Designing a minibinder for a bacterial N-acetyltransferase

The target is [ribosomal protein bS18]-alanine N-acetyltransferase from Pseudomonadota.

Target sequence: MSAIPEFPIHEIAHRMRPMIEADLPRIHRIELASYDYPWTPGNFSDSLRAGYSMWVHEADGDVIGYYAMMAAAGEAHILNLTIAPSWRGHGLGRDLLEHCLARACDHRAESVFLEVRTSNVVAIALYHSNGFVDLAFRRAYYPSRDGREDALIMTRELTC

Starting binder: QDDDEENEFNDDFFLEMRMVVFGYAFIRKVKKNKGNLSEEIIEEFLERIRRQDNFSEEEIEEAREVFEAAKEFIRENKGLSAKDAVIDFILLLR

The two are predicted to dock like this:
């Protein structure tokens, strides 16, 4: 049973900073706790080397959230956006997404898109409440224990 | 139908994602020009990709093929809204 961070969560020092290679072991543990099909440390390392927008959220010096975003040609693609399970339910996913969108504006992106499992209703609700709209479905995009699962493609226009 | 490789997020996955971003940017440009397609728009995007994103010539040629396919698709479906064109283009990448 994972412990929920103690009240008051807002009294703990929080910051966003660029991801570094030294973060990858912690990130991998969060990935394993979060997903049936996690990114590998190599995937994160390759993304760092490719120059993608890679950021971590620290709480009291511990990495508890992160994202990977590719921004090119006036568009941004959120590839991974994750809050550690024990830290969910406190608005931190919104904070992480807002930081990500601000970085997309730094890259001159005019819109952002992402893919999400159709079963991930919590993430979909987060994106809807932050101005994302449904764009399309990609059939059988994600692996699943019962076969494959569709992806919902969502997009948001940016006014930077 | 199955997982593509030993690793869900292999090199092909990341290349595909880059092509999706460029495809989306292309369709948005077409939408901003009220659905007007010209060869200049394609060359403009390819040159931007070459300069800004440091893609290889092989990747540039792959992007060209995708843009030409999208252009032909839109031409063959002239009644298609810009939104529907974006949706269909994204599906074409897979």
């Amino acid at each position: 049973m994972s412990a929920i961070p103690e009240f008051p969560i807002h009294e703990i020092a929080h910051r966003m900073r660029p991801m570094i290679e030294a973060d990858l072991p912690r990130i991998h543990r969060i990935e394993l706790a979060s997903y049936d099909y996690p990114w590998t440390p190599g995937n994160f390392s390759d993304s760092l080397r490719a120059g993608y927008s890679m950021w971590v959220h620290e709480a009291d010096g511990d990495v508890i959230g992160y994202y990977a975003m590719m921004a090119a040609a006036g568009e941004a693609h959120i590839l991974n956006l994750t809050i550690a399970p024990s830290w969910r339910g406190h608005g931190l996913g919104r904070d992480l997404l807002e930081h990500c969108l601000a970085r997309a504006c730094d890259h001159r992106a005019e819109s952002v898109f992402l893919e999400v499992r159709t079963s991930n209703v919590v993430a979909i609700a987060l994106y809807h409440s932050n101005g994302f709209v449904d764009l399309a479905f990609r059939r059988a995009y994600y692996p699943s224990r019962d076969g494959r699962e569709d992806a919902l493609i969502m997009t948001r226009e940016l006014t930077c | 139908q199955d997982d593509d490789e030993e690793n869900e997020f292999n090199d092909d996955f990341f290349l595909e994602m880059r092509m999706v971003v460029f495809g989306y940017a292309f369709i948005r440009k077409v939408k901003k020009n009220k659905g007007n397609l010209s060869e200049e728009i394609i060359e403009e995007f390819l040159e931007r990709i070459r300069r800004q994103d440091n893609f290889s010539e092989e990747e540039i040629e792959e992007a060209r093929e995708v843009f030409e396919a999208a252009k032909e698709f839109i031409r063959e479906n002239k009644g298609l809204s810009a939104k529907d064109a974006v949706i269909d283009f994204i599906l074409l990448l897979r």

All structures and changes in binding described here are computed predictions, not measurements.

Q: How does the binder mutant F9A/R28N/K32I/L91Y compare with its parent, the starting design?

A: Predicted binding is reduced, and the parent stays. In helix 1, binder F9 rests on target W39 and N43, R28 forms salt bridges with target E75, E110 and E157, and K32 also pairs with E110. In helix 4, L91 touches target R138. The mutant cannot be placed reliably. Removing positive charge opposite these glutamates is a plausible cause, though no replacement is tested alone.

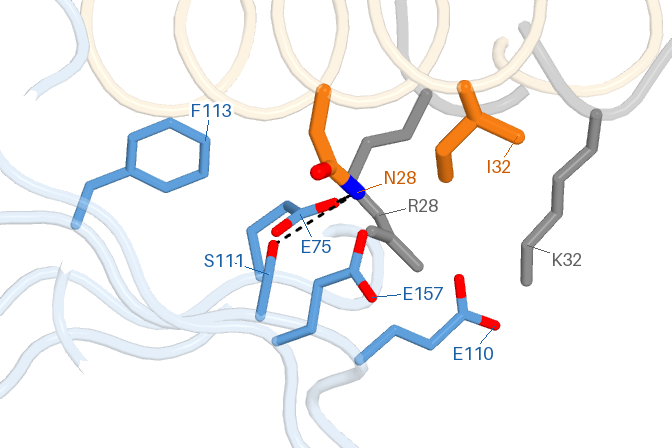
R28N and K32I near target E75, E110 and E157, with old side chains gray, new ones orange and target residues blue. In every panel, a dashed line is a polar contact in that particular model; only those that persist from model to model count as bonds in the text.

Q: What does M17A/V86I do?

A: Predicted affinity increases, and this mutant becomes the parent. Binder M17 lies against target H77 and L79, whereas alanine only grazes target Y52, M70 and L79. In helix 4, position 86 loses a faint contact with target L135. The binder shifts, and its F13 reaches target W39. A smaller residue at 17 may let helix 1 settle differently, but the two replacements share the credit.

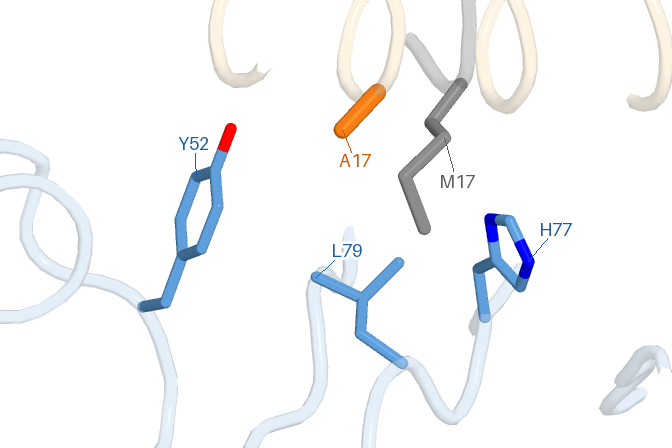
M17A with target Y52, H77 and L79.

Q: What is the effect of Q1M/K83F?

A: It is predicted to be harmful, so neither replacement is kept. Binder Q1 touches target Y37, while K83 in helix 4 lies along target L135 and A136 and hydrogen-bonds to the L135 backbone. Neither new residue holds a contact, and the binder moves, separating its V20 from target F113 and its V21 from target A72. Phenylalanine cannot donate lysine's hydrogen bond, which may contribute.

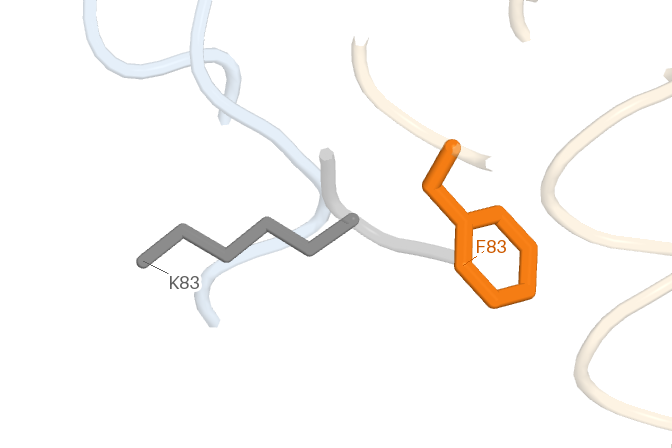
K83F, with the old binder laid onto the new pose.

Q: How does R18Y/V21K/K32Y/F55L fare?

A: It is a much poorer predicted binder and is dropped. In the parent, R18 lies on target M70, K32 pairs with target E110, and loop residue F55 covers target A72. Binder V21 nestles among target M70, A72, E75 and H77. No dependable arrangement emerges for the mutant. A long, charged lysine may fit badly in the valine's place, but the other replacements could matter as much.

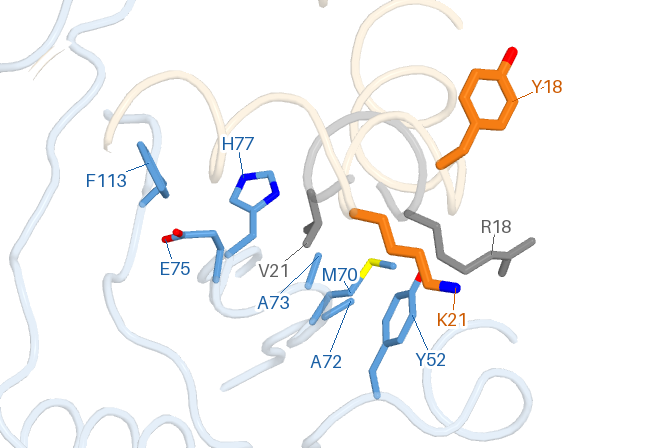
V21K and R18Y with target Y52, M70, A72, E75 and H77.

Q: What happens with F14Y/V21E?

A: Predicted binding is sharply reduced, and the parent is retained. Binder F14 sits against target D46, S47 and Y52, and tyrosine adds a hydroxyl to that ring. Glutamate at 21 would bring negative charge near target E75. The mutant's position is uncertain, but both charges have now been tried at 21 in unfavorable mutants, suggesting that the site prefers a compact nonpolar residue.

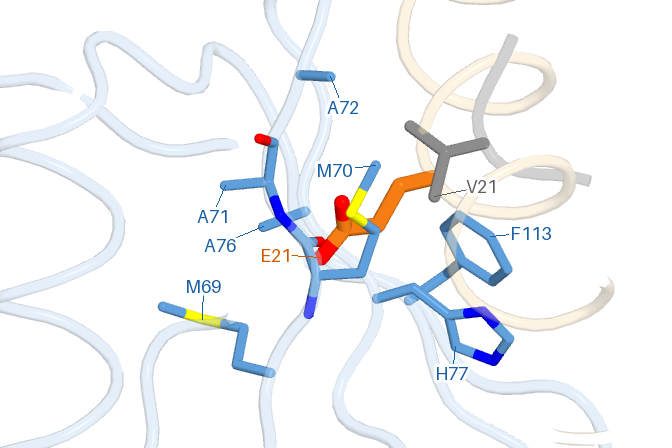
V21E laid onto the parent's pose, with target M70, A72, H77 and F113.

Q: What comes of Q1S/V20K/R48P/Q52E?

A: Predicted binding is essentially unchanged, so the parent stays. Binder K20 keeps valine's contact with target F113 and adds a salt bridge to target E115 and a hydrogen bond to target Y141, though it approaches the like charge of target R138. Meanwhile, binder positions 1, 48 and 52 lose their contacts, including the salt bridge from R48 in helix 2 to target E110. Gains and losses may cancel.

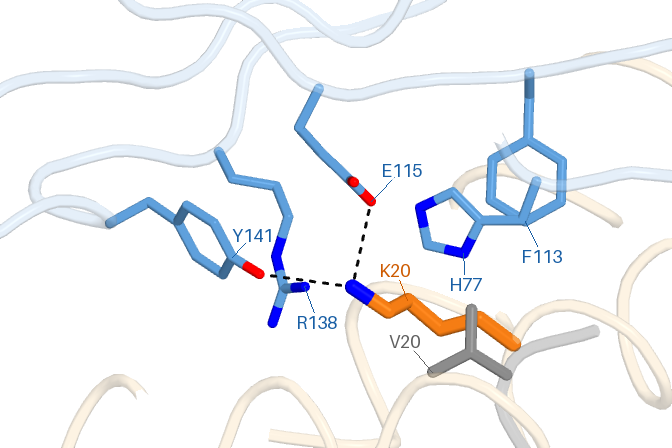
V20K with target F113, E115, R138 and Y141.

Q: Where does Q1N/A25D/F55Q/R94N stand against the parent?

A: It is computed to be strongly unfavorable and is discarded. Binder A25 fits against target A73 and E75, so aspartate would crowd one acid against another. F55Q removes the ring resting on target A72, and Q1N shortens the contact to target Y37. R94N should relieve repulsion from target R138, but any benefit is hidden in a mutant with no well-defined placement.

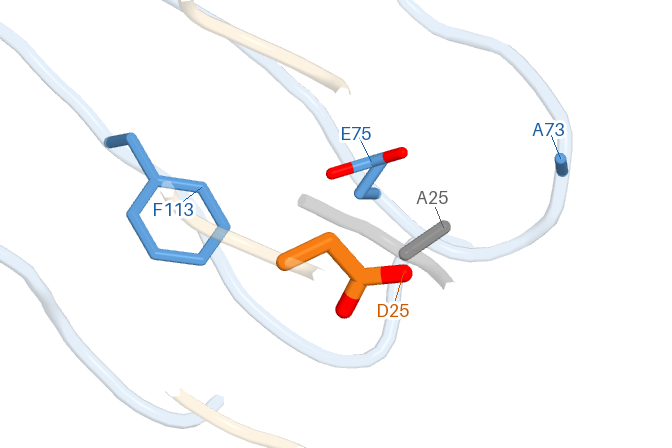
A25D with target A73, E75 and F113.

Q: What does I87V/I90K do in helix 4?

A: Predicted affinity decreases greatly, and the parent stands. Binder I87 rests on target A136, and I90 brushes target R138. Valine offers less nonpolar surface, while lysine would put positive charge near that arginine. Either could explain why the model no longer settles on a complex.

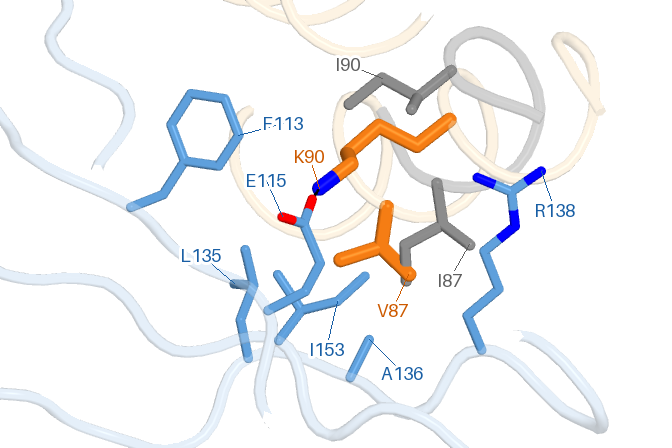
I87V and I90K with target L135, A136, R138 and I153.

Q: How does Y24L/F45I compare?

A: It is predicted to be harmless but no real gain, and is not carried forward. Leucine at binder position 24 still lies against target E75 and F113, though tyrosine's hydrogen bond to target T155 is gone. Position 45 in helix 2 gives up a slight touch on target A73. The tyrosine hydroxyl therefore looks dispensable.

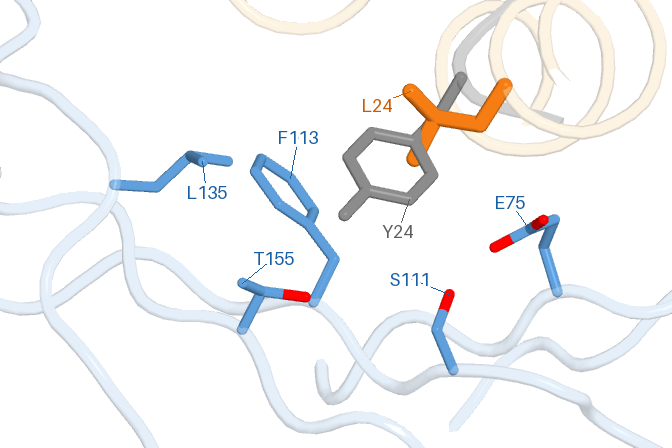
Y24L with target E75, F113 and T155.

Q: What follows from E6L/R18G?

A: Predicted binding is much reduced, and both replacements are dropped. Binder E6 only skims target Y37, whereas R18 lies on target M70. The mutant's contacts cannot be read with confidence. Glycine removes the side chain at 18 and tends to loosen helices, making it the likelier cause.

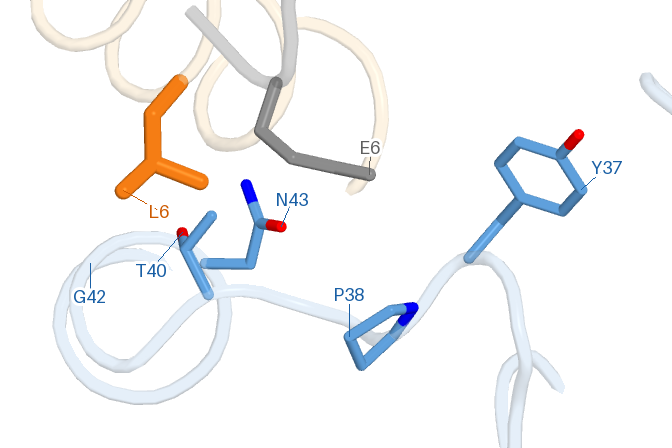
E6L laid onto the parent's pose, with target Y37, P38 and N43.

Q: What is the result of F14Y/A25Y?

A: The pair is computed to be unfavorable, leaving the parent in place. The mutant has no clear seat on the target. Tyrosine at binder position 25 may be too large for alanine's spot against target A73 and E75. However, F14Y, facing target D46, S47 and Y52, has now appeared in two poorer mutants and may also be responsible.

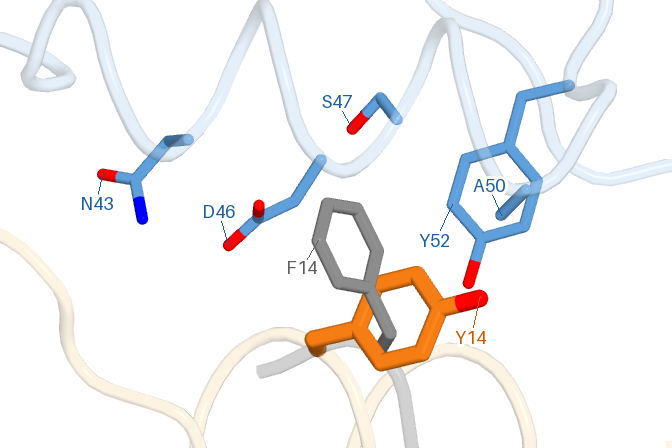
F14Y with target D46, S47 and Y52.

Q: How does Y24F/R28M/R48D/I87M perform?

A: Predicted affinity decreases steeply, so nothing is kept, and the mutant's binding mode is unresolved. R28M removes the binder's salt bridges to target E75, E110 and E157 and its hydrogen bond to target S111. R48D turns a partner of target E110 into a like charge. These seem costlier than Y24F, since leucine was tolerated there, although I87M may also disturb the fit on target A136.

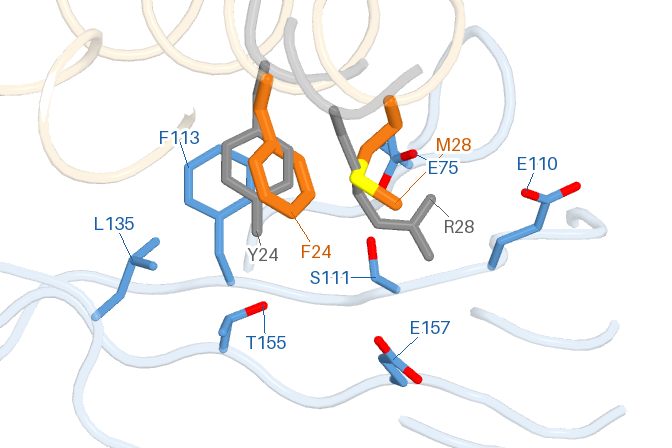
Y24F and R28M with target E75, E110, F113, T155 and E157.

Q: What about R18K/R28N?

A: This is a far poorer predicted binder, and the parent remains. Lysine keeps the charge at binder position 18, beside target M70, but changes its shape. Asparagine at 28 is neutral and probably too short to span the target glutamates. The complex is again ill-defined. Every mutant lacking either arginine has fared worse, though neither has been replaced alone.

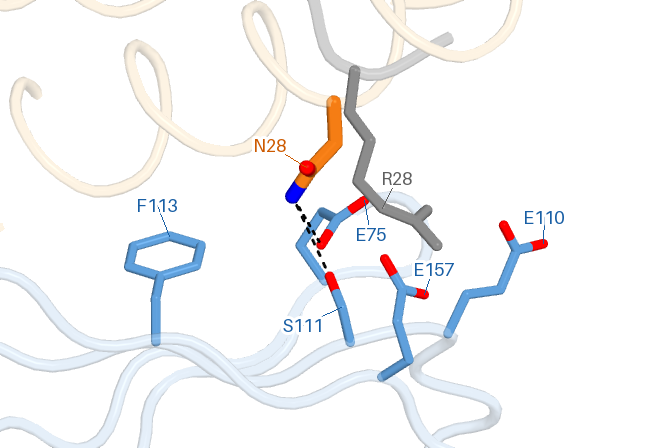
R28N with target E75, E110, S111 and E157.

Q: What does E6I/R48I do?

A: It is predicted to be harmful and is set aside, with no trustworthy placement. Binder E6 has only a light contact with target Y37, while R48 touches target A73 and pairs with target E110. Losing that salt bridge is not a sufficient explanation, because the R48P mutant also lost it with no net change. The contacts leave the cause open.

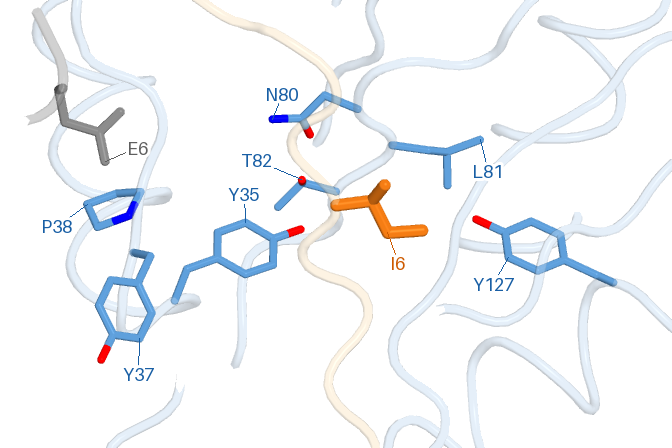
E6I laid onto the parent's pose, with target Y35, Y37 and P38.

Q: How does Q1M/F13M/F14I/Y24M fare?

A: Predicted binding is improved, making this the new parent. Binder I14 meets target W39 and N43, and its backbone hydrogen-bonds to target Y52, whereas phenylalanine leaned on target D46, S47 and Y52. M13 keeps the contact with target W39, M24 keeps target E75 and F113 but not T155, and M1 leaves target Y37. Binder N10 gains a hydrogen bond to the target Y37 backbone, while R28 parts from target E110. A closer fit around the target's W39 loop may account for the group's gain.

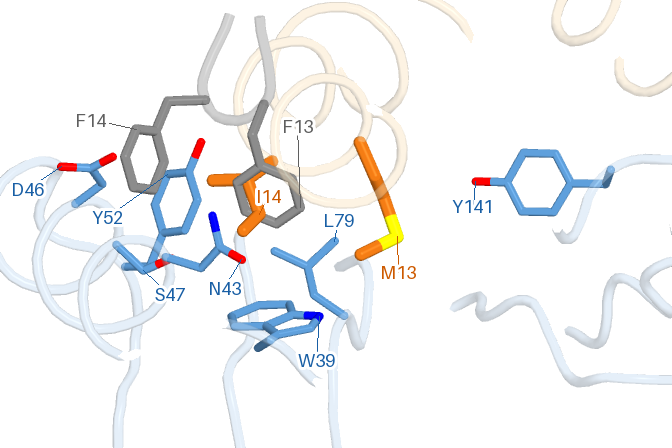
F14I and F13M with target W39, N43, S47 and Y52.

Q: What is the effect of K32R/K83R?

A: The pair is predicted to be helpful, and both replacements are carried forward. Binder R32 preserves lysine's salt bridge to target E110. R83 still lies on target L135 but loses the hydrogen bond to its backbone, and binder R48 stops pairing with target E110. These contacts do not explain the gain, but they suggest that neither lost bond is essential.

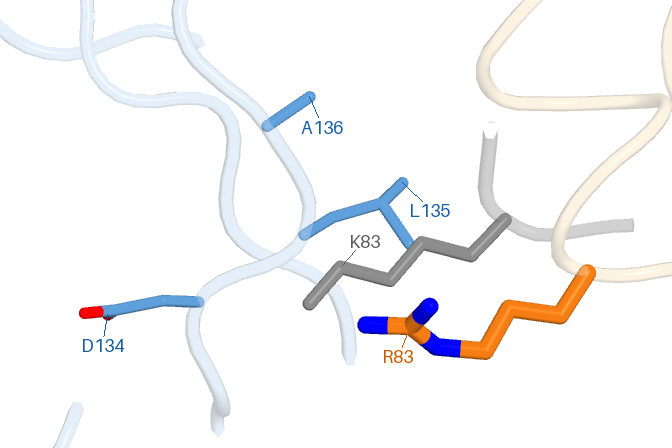
K83R with target D134, L135 and A136.

Q: What happens with M13R/I90L?

A: It is computed to be favorable and becomes the parent. Binder M13 touches target W39, whereas R13 reaches target L79 and Y141, forming a salt bridge with target E115 and hydrogen bonds to Y141 and the L79 backbone. Arginine suits such a site, with a long stem for packing and a charged, hydrogen-donating tip. Binder L90 keeps isoleucine's contact with target I153 but leaves target R138. R13 is the likelier source of the gain, though it is not isolated.

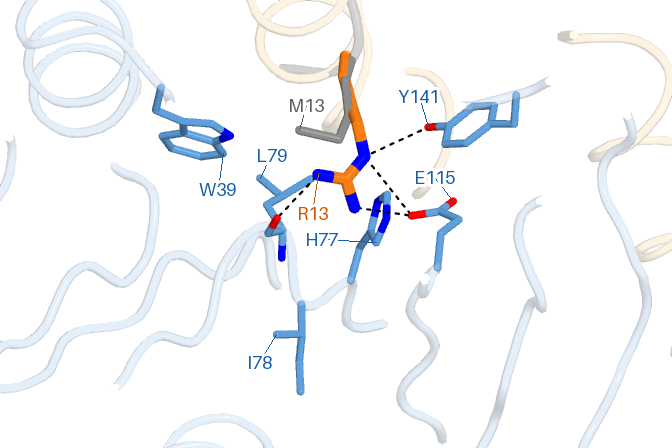
M13R with target W39, L79, E115 and Y141.

Q: How does V20T/F89Q compare?

A: Predicted affinity decreases markedly, and the parent is kept. Binder T20 still touches target F113 and adds target H77, while position 89 in helix 4 has no lasting target contact either way. Elsewhere, binder R18 loses a hydrogen bond to the target A50 backbone, and Q52 and D53 leave target R108 and A72. Polarity at 20 is an incomplete explanation, since lysine was tolerated there. F89Q might weaken the binder's own core, but the contacts do not settle it.

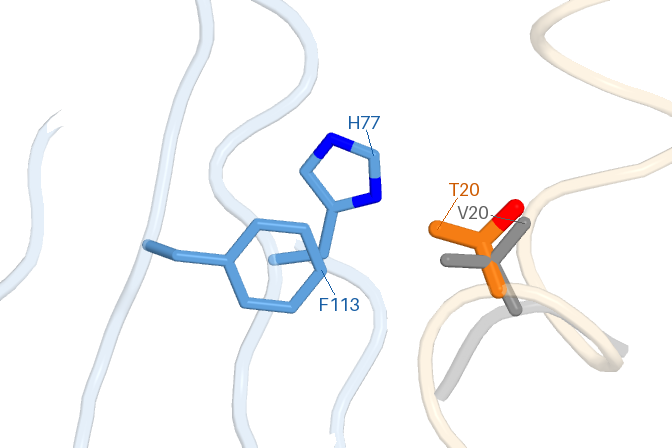
V20T with target H77 and F113.

The best design overall is the parent produced by M13R/I90L. It is a far better predicted binder than the start, has a confidently modelled interface, and carries Q1M/F13R/F14I/M17A/Y24M/K32R/K83R/V86I/I90L.

Final binder: MDDDEENEFNDDRILEARMVVFGMAFIRKVKRNKGNLSEEIIEEFLERIRRQDNFSEEEIEEAREVFEAAKEFIRENKGLSARDAIIDFLLLLR

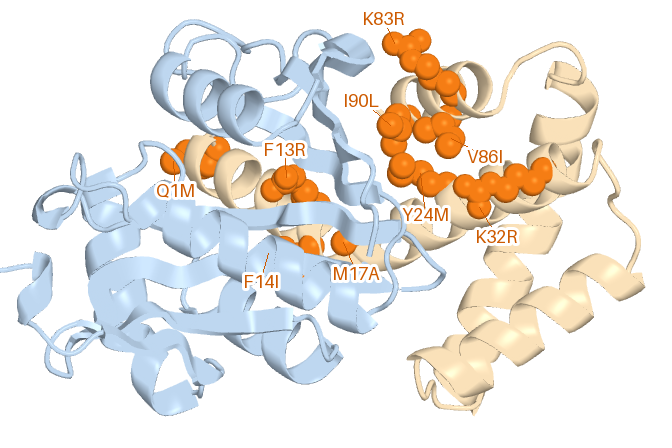
The whole final complex, with the target pale blue, the binder pale orange and side chains that differ from the start as orange spheres.

The predictions favor a binder whose first helix carries most of the interface, with the caveat that every replacement was tested alongside others. Near its start, they favor N10 and I14 against target W39, and arginine at 13 reaching target E115, L79 and Y141. The middle suits compact nonpolar residues: A17 by target Y52, M70 and L79, V21 by target M70 and A72, and A25 by target A73. Binder R18 on target M70 is best retained, while V20 and a nonpolar residue at 24, which need not be aromatic, cover target F113. Farther along, arginines at 28 and 32 complement target E75 and E110. Support comes from binder F55 on target A72, and from R83, I87, L90 and L91 in helix 4 along target L135, A136, I153 and R138.

The predictions argue against charge at binder position 21, acid or bulk at 25, tyrosine at 14, and giving up the arginines at 18 and 28. They also discourage lysine at 90 near target R138, and call for care with nonpolar residues such as F89 even when they make no steady contact with the target.